# Variants of a minibinder against an ACT domain-containing protein

The target is an ACT domain-containing protein from Bacteroidota.

Target sequence: MHIQQLSVFLEDRSGRLTGLTRILAEHDINITALNLAETTDYGIVRMVVGRPALAKEVLEKAGFSIGLTDVACVNIPDEPGSLYRVLKILTEENINVDYMYAFSNRDVALAVIRTADISGVTGILEKRGVKLLSQRDIYQL

Starting minibinder: SNKRRNGVLTPEEELLSLMDEVTITIILKEPVPQIPFKKLPGVTIKQDGNIIVMKMKYIDLAKALEMIGQIPAKYGWNSLSFERRKFKR

Predicted complex (target, then binder):
């Protein structure tokens, strides 16, 4: 079980992030998770939203360059050491991580994990008792 | 082997990818005292208040995770990022 992340490619990030978030708000698209990644040539904004196909459509009409990327979204239990335990599972199972970002607040903690073999990795994580979030789960947050 | 990528690395590419540079950034909920990390070879770690930045090659990732396990579990966290930069080829 995996979800689709938006990848927004920004050649100049000044001012464009505000426009991006405004457009999503105008279409009632909630941003569940956001990560800013930077390369030497351009910026990448990674977002998890409830309706990725709609978000891609409206942002492309506004002139943004958008990719959809399959990712695993995992729930991190609200217990001491849960983050370390999840990270340790990734290493013990030899999961080759391309990138990862995780957030915690009072109500929810989650991690977004990108790997080349997303279907195989989600199966491994489920087998180890890691709770995955579906696209429907993200929409309902 | 050939230049075609199907989302899976060849054995040779997989070995080279172990030299990829990794940066892990952890932001704790609040500033905490300097953690007396038992450092492991190949992993650099810097702490500025609530911000912990670790750098290593991918081959040393397990060492970095062991060092993360040294952070007292009672400290809350806000975010973690894991970024991987392809080894210069």
């Amino acid at each position: 079980m995996h979800i689709q992340q938006l990848s927004v490619f920004l050649e100049d990030r000044s001012g464009r992030l505000t426009g991006l978030t405004r457009i999503l708000a105008e279409h009632d698209i909630n941003i569940t998770a956001l990560n800013l990644a930077e390369t030497t040539d351009y910026g990448i904004v990674r977002m998890v939203v409830g309706r990725p196909a709609l978000a891609k459509e409206v942002l492309e009409k506004a002139g943004f360059s958008i990719g959809l990327t399959d990712v695993a979204c995992v729930n991190i239990p609200d217990e001491p050491g849960s983050l370390y335990r999840v990270l340790k599972i990734l290493t013990e199972e030899n999961i080759n991580v391309d990138y990862m970002y995780a957030f915690s607040n009072r109500d929810v903690a989650l991690a977004v994990i990108r790997t080349a073999d997303i279907s195989g990795v989600t199966g491994i994580l489920e087998k180890r008792g890691v709770k995955l979030l579906s696209q429907r789960d993200i929409y309902q947050l | 082997s050939n230049k075609r990528r199907n989302g899976v690395l060849t054995p040779e590419e997989e070995l080279l990818s172990l030299m990829d540079e990794v940066t892990i950034t952890i932001i704790l909920k609040e500033p905490v005292p300097q953690i007396p990390f038992k450092k492991l070879p190949g992993v650099t770690i810097k702490q500025d208040g609530n911000i912990i930045v670790m750098k290593m090659k991918y081959i040393d990732l397990a060492k970095a995770l062991e060092m993360i396990g040294q952070i007292p579990a009672k400290y809350g966290w806000n975010s973690l990022s894991f970024e991987r930069r392809k080894f210069k080829r």

Every structure and binding outcome described here is computed rather than measured.

## V8L

Our calculations indicate that V8L favors complex formation with the target. Binder Val8 lies in a loop and has no persistent target contact, while the longer leucine just grazes target Ala116. Elsewhere, binder Leu80 stops packing against target Met100. These contacts do not readily explain the gain, but the mutant becomes the running best.

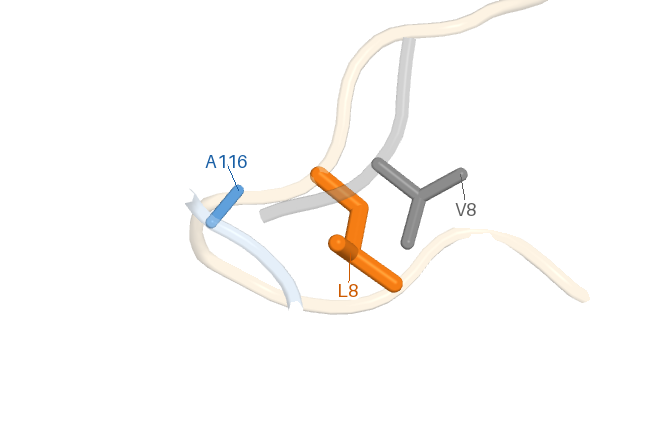
V8L beside target Ala116, with the old side chain in gray, the new one in orange and the target in blue. Dashes in these pictures mark polar contacts in a single prediction; the text goes by what most predictions agree on, which may be fewer bonds.

## F82L

As a result of F82L, predicted affinity increases. In binder strand 4, Phe82 rests against target Val97, Tyr99 and Met100 and forms a main-chain hydrogen bond with Met100. Leucine keeps the bond but not the packing in this model, and binder Leu65 loses contact with target Thr91. The lost contacts do not account for an improvement, though a smaller, more flexible side chain may fit more easily. The swap is carried forward with V8L.

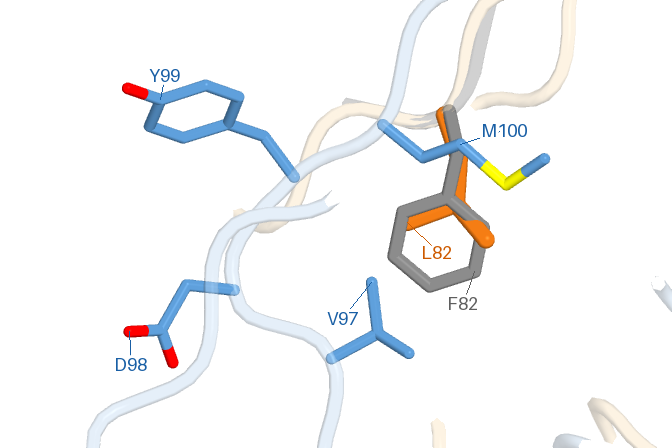
F82L with target Val97, Asp98, Tyr99 and Met100.

## K57N

With K57N, affinity for the target is expected to stay put. Neither lysine nor asparagine at this site in binder strand 3 makes a lasting target contact, which is consistent with the positive charge being dispensable. The running best keeps Lys57.

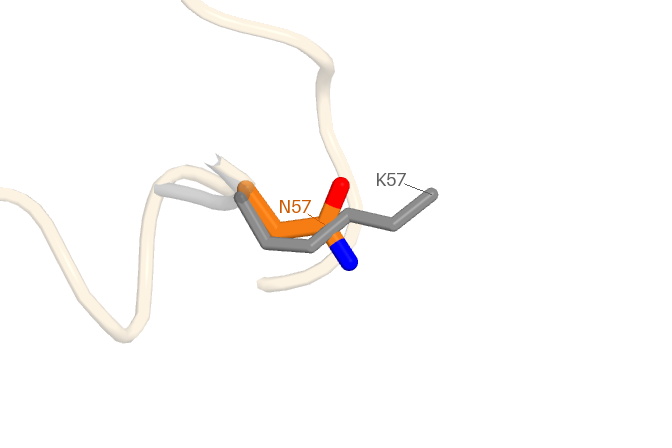
K57N, with no target residue near enough to be drawn.

## R5K

The R5K swap is predicted to be neutral with respect to affinity. It conserves the charge of a binder loop position where neither residue engages the target. Binder Leu65 regains contact with target Thr91 without an evident benefit, and the swap is not retained.

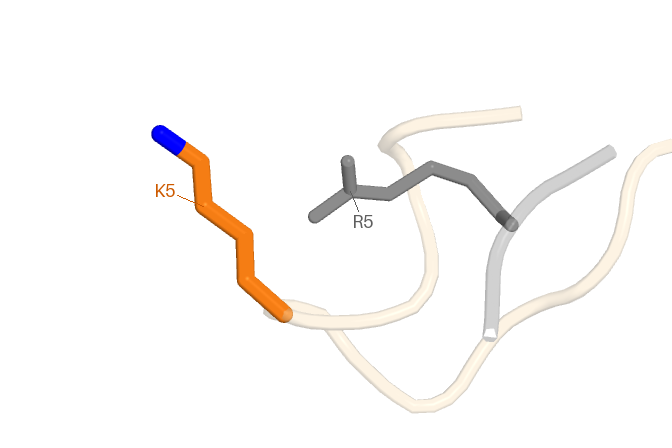
R5K, with the old binder superimposed on the new pose and no target residue close enough to show.

## L82I and R84E

Our calculations indicate that L82I and R84E together strongly disfavor complex formation. Both swaps fall in binder strand 4. In the running best, Leu82 pairs with the backbone of target Met100, while Arg84 hydrogen-bonds to target Asn96 and the Val97 backbone and lies against Asp98.

The mutant cannot be placed reliably on the target, so its contacts are unknown. Glutamate may be repelled by target Asp98, and the β-branched isoleucine may fit poorly, but their effects cannot be separated. Neither is kept.

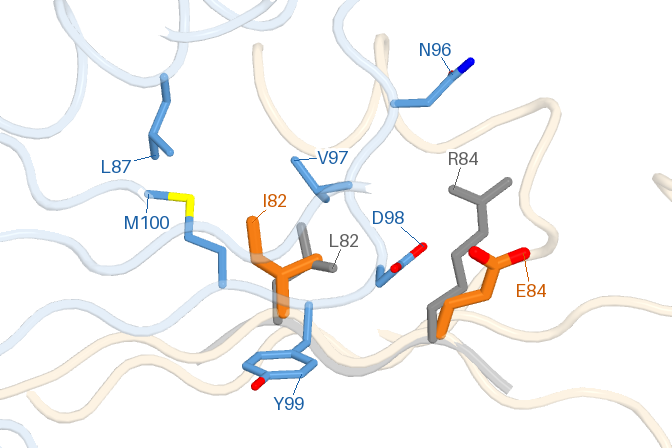
L82I and R84E with target Leu87 and the stretch from Asn96 to Met100.

## I68A and P72T

As a result of I68A and P72T, modelled affinity increases. In the running best, neither Ile68 nor Pro72 of binder helix 2 holds a steady target contact. In the mutant, Ala68 brushes target Leu87 and Thr72 packs against target Leu83. Along the same helix, binder Leu65 now meets target Thr91, and binder Glu66 gains packing and a hydrogen bond with target Tyr84.

Trimming a bulky side chain and removing a proline may let the helix settle better against its counterpart on the target, although neither swap can be credited alone. Both join V8L and F82L in the running best.

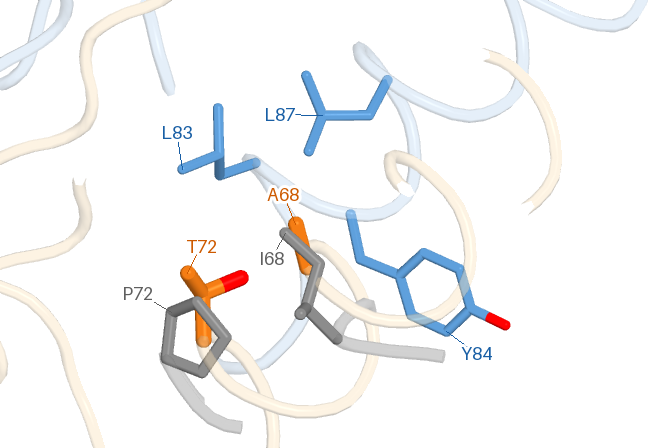
I68A and P72T with target Leu83, Tyr84 and Leu87.

## A73Y and R84Y

When A73Y is combined with R84Y, affinity is expected to fall sharply. In binder helix 2, Ala73 touches target Tyr84, and the replacing tyrosine also reaches target Pro80 and Gly81. The tyrosine at binder position 84 stays against target Asp98 and adds a main-chain bond to it, but lacks the arginine's hydrogen bonds to target Asn96 and Val97.

Binder Tyr58 also loses its bond to the target Ile95 backbone, and binder Leu82 loses the packing with target Val97 that it has in the running best. Disruption of this polar network is a plausible cause, though crowding at position 73 may contribute. The pair is dropped.

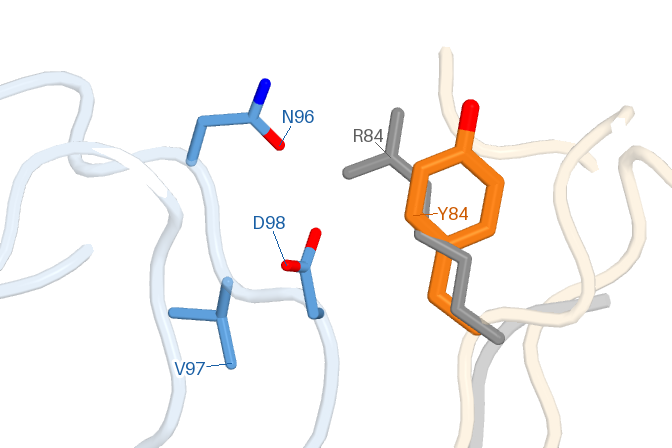
R84Y with target Asn96, Val97 and Asp98.

## Q70M

The Q70M swap has little effect on computed affinity. Glutamine and methionine are similar in length, and each leans on target Tyr84 from binder helix 2, suggesting that this contact does not need an amide. The running best is unchanged.

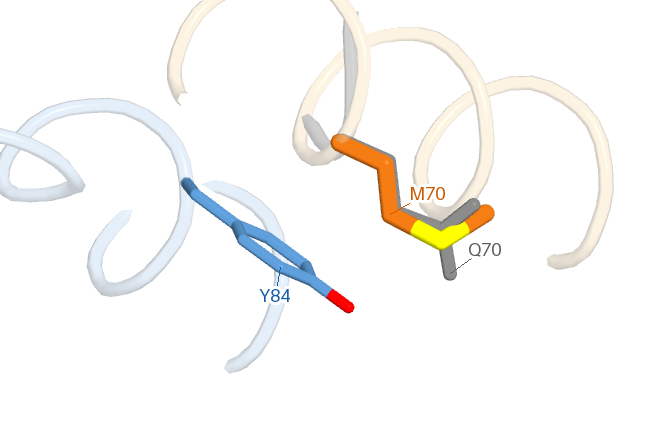
Q70M with target Tyr84.

## A68W

Our calculations indicate that A68W strongly disfavors complex formation. Where binder Ala68 only skims target Leu87, tryptophan packs against it, and binder Leu80 gains packing with target Ala102. However, binder Glu66 loses its salt bridge to target Lys88, binder Gln70 parts from target Tyr84, and binder Tyr58 loses its hydrogen bond to target Asn96. The large indole probably wedges helix 2 out of position, making a local contact at the expense of others. Ala68 stays.

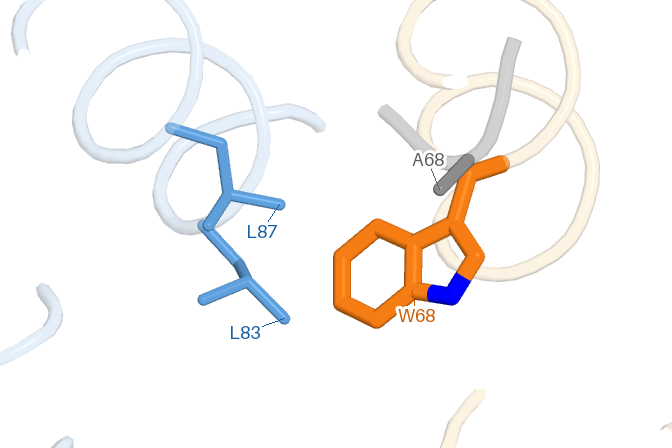
A68W with target Leu83 and Leu87.

## W77F and N78L

After W77F and N78L, predicted affinity holds. Binder Trp77, in the loop before strand 4, nestles among target Ile76, Leu83, Ala102, Phe103, Ser104 and Ala109. Phenylalanine covers much of this largely nonpolar patch but misses Ile76 and Ala109. At binder position 78, leucine preserves the bond to target Ser104, which uses only backbone atoms. Binder Leu82 also gains packing with target Met100. Neither swap is adopted.

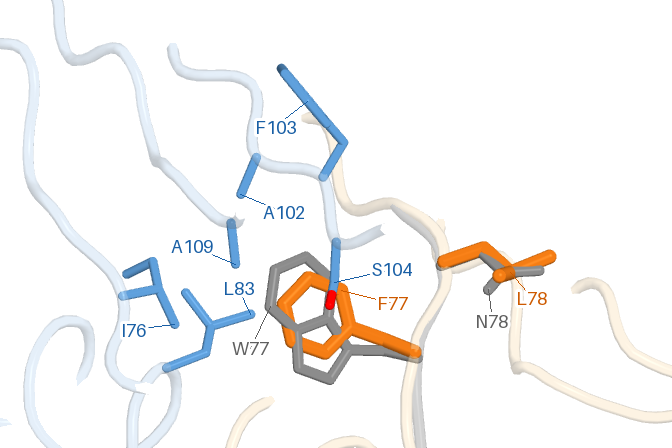
W77F and N78L with target Ile76, Leu83, Ala102, Phe103, Ser104 and Ala109.

## W77F

With W77F alone, affinity is expected to remain about the same. Contacts with target Ile76 and Ala109 again disappear, and binder Leu82 again packs against target Met100. A smaller aromatic ring thus appears sufficient, without any compensation from N78L. The running best retains Trp77.

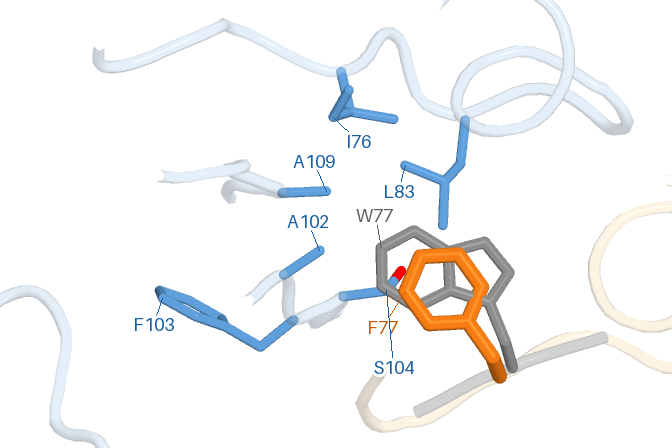
W77F with target Ile76, Leu83, Ala102, Phe103, Ser104 and Ala109.

## R84I

The R84I swap reduces predicted affinity for the target. Isoleucine still lies against target Asp98, but its hydrocarbon side chain cannot replace the arginine's hydrogen bonds to target Asn96 and the Val97 backbone. Binder Tyr58 also loses its bonds to the backbone of target Ile95 and Val97, and binder Leu82 separates from Val97. This single swap suggests that Arg84 both grips the target loop and steadies neighboring contacts. It is not carried forward.

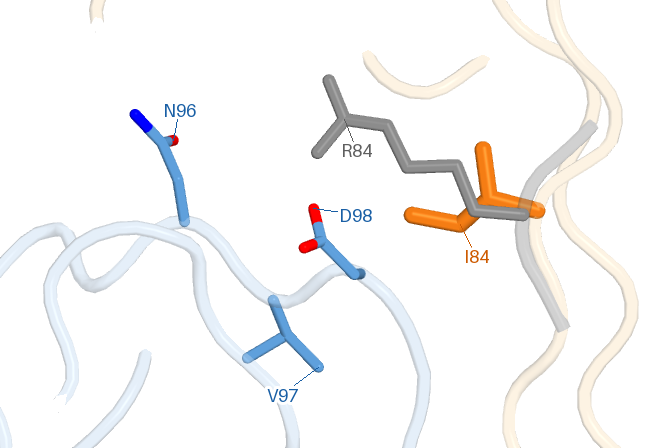
R84I with target Asn96, Val97 and Asp98.

## E66D and A68S

Our calculations indicate that E66D with A68S is neutral toward complex formation. In binder helix 2, the shorter Asp66 keeps the hydrogen bond and packing with target Tyr84 but gives up the salt bridge to target Lys88. Binder Ser68, like alanine, lightly touches target Leu87, while binder Ala73 loses contact with target Tyr84. The salt bridge seems dispensable here, so its loss alone is unlikely to explain the A68W result. The running best stands.

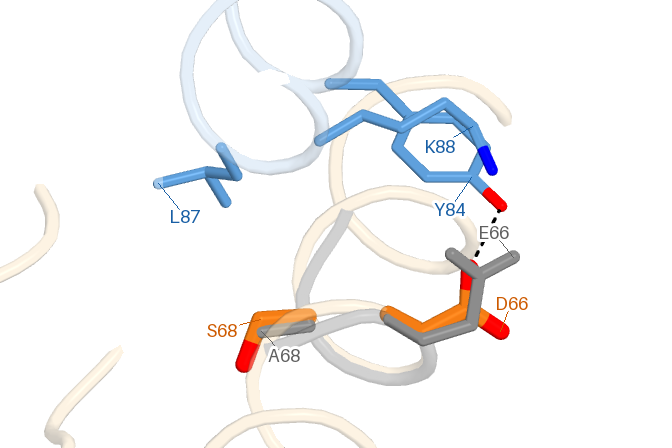
E66D and A68S with target Tyr84, Leu87 and Lys88.

## A73S and N78D

Following A73S and N78D, computed affinity holds. Serine at binder position 73 trades alanine's packing against target Tyr84 for glancing contact with that residue and Gly81. Binder Asp78 maintains the main-chain bond to target Ser104, while the salt bridge from binder Glu66 to target Lys88 lapses. A small residue in the helix and intact strand pairing appear to be enough. The pair is not retained.

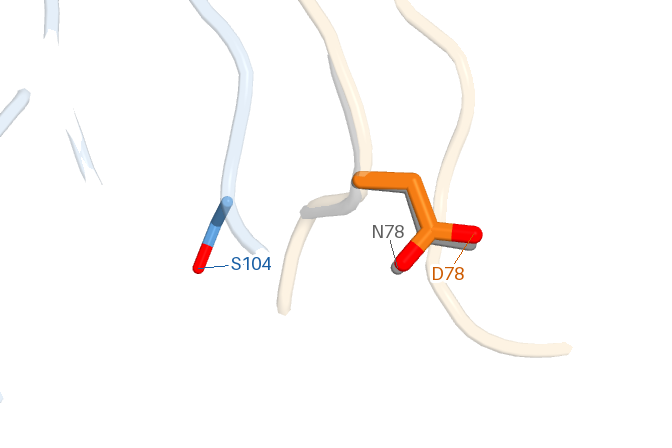
N78D with target Ser104.

## N78E

With N78E, affinity is predicted to stay put. Glutamate in binder strand 4 makes the same backbone hydrogen bond to target Ser104 as asparagine, leucine and aspartate do, which probably explains why such different side chains are tolerated. The running best keeps Asn78.

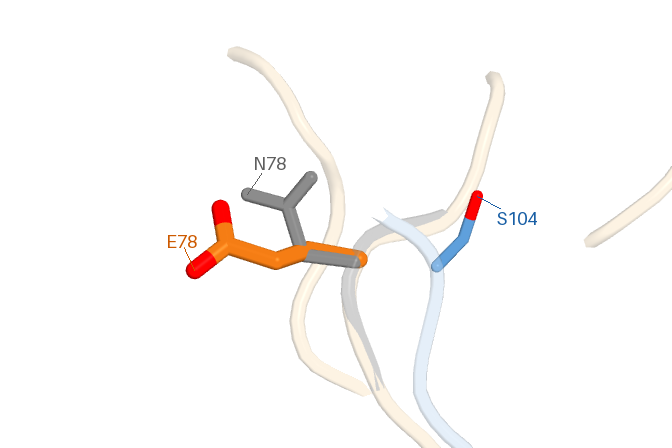
N78E with target Ser104.

## G69A and W77P

The G69A and W77P swaps together greatly reduce modelled affinity. In binder helix 2, Ala69 packs against target Tyr84 and Leu87, which glycine scarcely reaches. Binder Pro77 only grazes target Leu83 and Ser104, vacating most of the patch that tryptophan covers. Binder Leu65 also loses target Leu87 and binder Glu66 loses target Tyr84, although binder Arg84 adds a main-chain bond to target Asp98.

Removing the aromatic ring is a likely cost, but proline's restricted backbone or the added methyl between the helices could also matter. Both swaps are discarded.

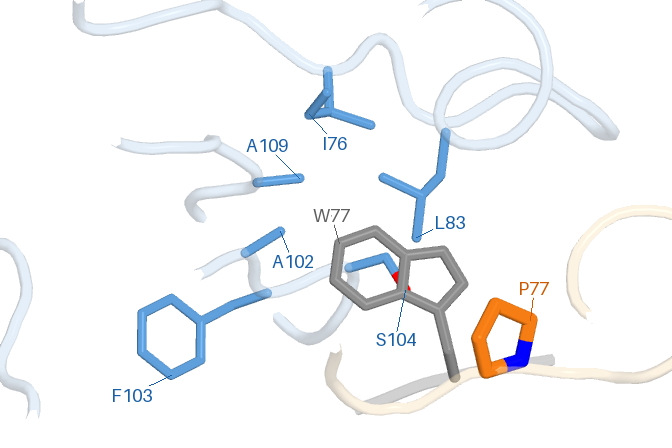
W77P with target Ile76, Leu83, Ala102, Phe103, Ser104 and Ala109.

## Y58Q and R84L

Our calculations indicate that Y58Q with R84L disfavors complex formation. From a binder loop, Tyr58 hydrogen-bonds to target Asn96 and the backbone of Ile95 and Val97, whereas glutamine makes only marginal contact with Asn96. Binder Leu84 stays against target Asp98 and pairs with its backbone, but lacks the arginine's bonds to Asn96 and Val97. Binder Ser81 gains contact with target Tyr101, and binder Leu82 loses target Val97.

As with R84I, the missing polar contacts probably matter, though the share due to Y58Q is unresolved. Neither swap is kept.

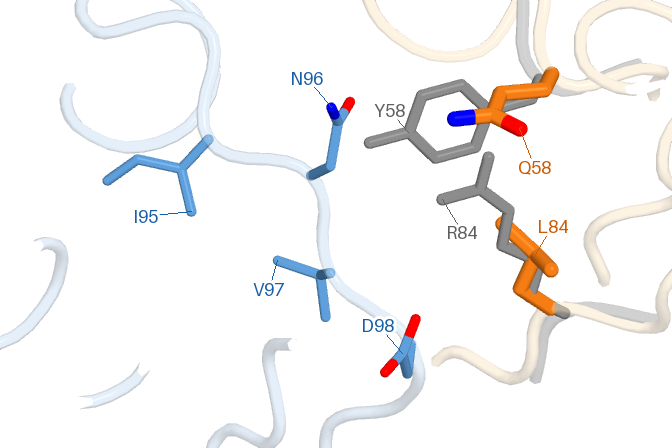
Y58Q and R84L with target Ile95, Asn96, Val97 and Asp98.

## Final design

The best design overall carries V8L, I68A, P72T and F82L. It is predicted to bind far better than the starting minibinder, and its interface is modelled with confidence.

Final sequence: SNKRRNGLLTPEEELLSLMDEVTITIILKEPVPQIPFKKLPGVTIKQDGNIIVMKMKYIDLAKALEMAGQITAKYGWNSLSLERRKFKR

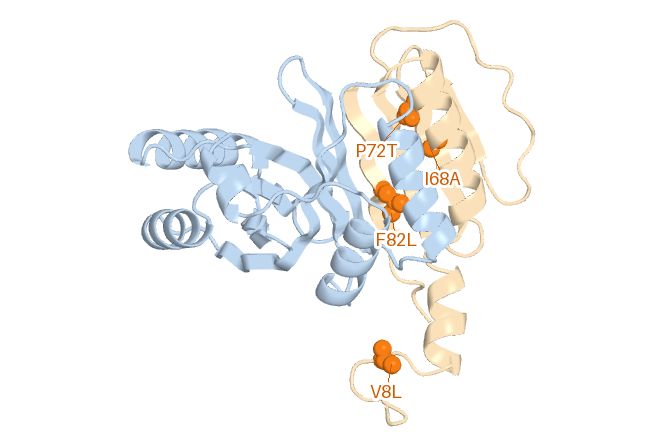
The whole final complex, with the target in pale blue, the binder in pale orange and the side chains that differ from the start as orange spheres.

## What the target wants from a binder

The predictions favor a binder strand whose backbone, at positions 78, 80 and 82, pairs with target Ser104, Ala102 and Met100. Position 78 accepts polar, acidic or aliphatic side chains, while leucine is preferred to phenylalanine at 82. Binder Leu80 also meets target Leu83, and binder Glu83 forms a salt bridge with target Arg46, though neither position is varied here.

At one end of this strand, the models favor an aromatic binder residue 77, either tryptophan or phenylalanine. At the other, they favor binder Arg84 and nearby Tyr58 hydrogen-bonding to the target loop from Ile95 to Val97. Every mutant that replaces Arg84 is predicted to bind less well, although only R84I isolates the position.

Against target Leu83, Tyr84, Leu87 and Thr91, the favored binder helix has Leu65, an acidic residue at 66, small residues at 68 and 73, and threonine at 72. Leucine is also preferred at binder position 8, for unclear reasons. The predictions argue against tryptophan at 68 and against the pairs L82I with R84E, A73Y with R84Y, and G69A with W77P, in which the individual costs remain unknown.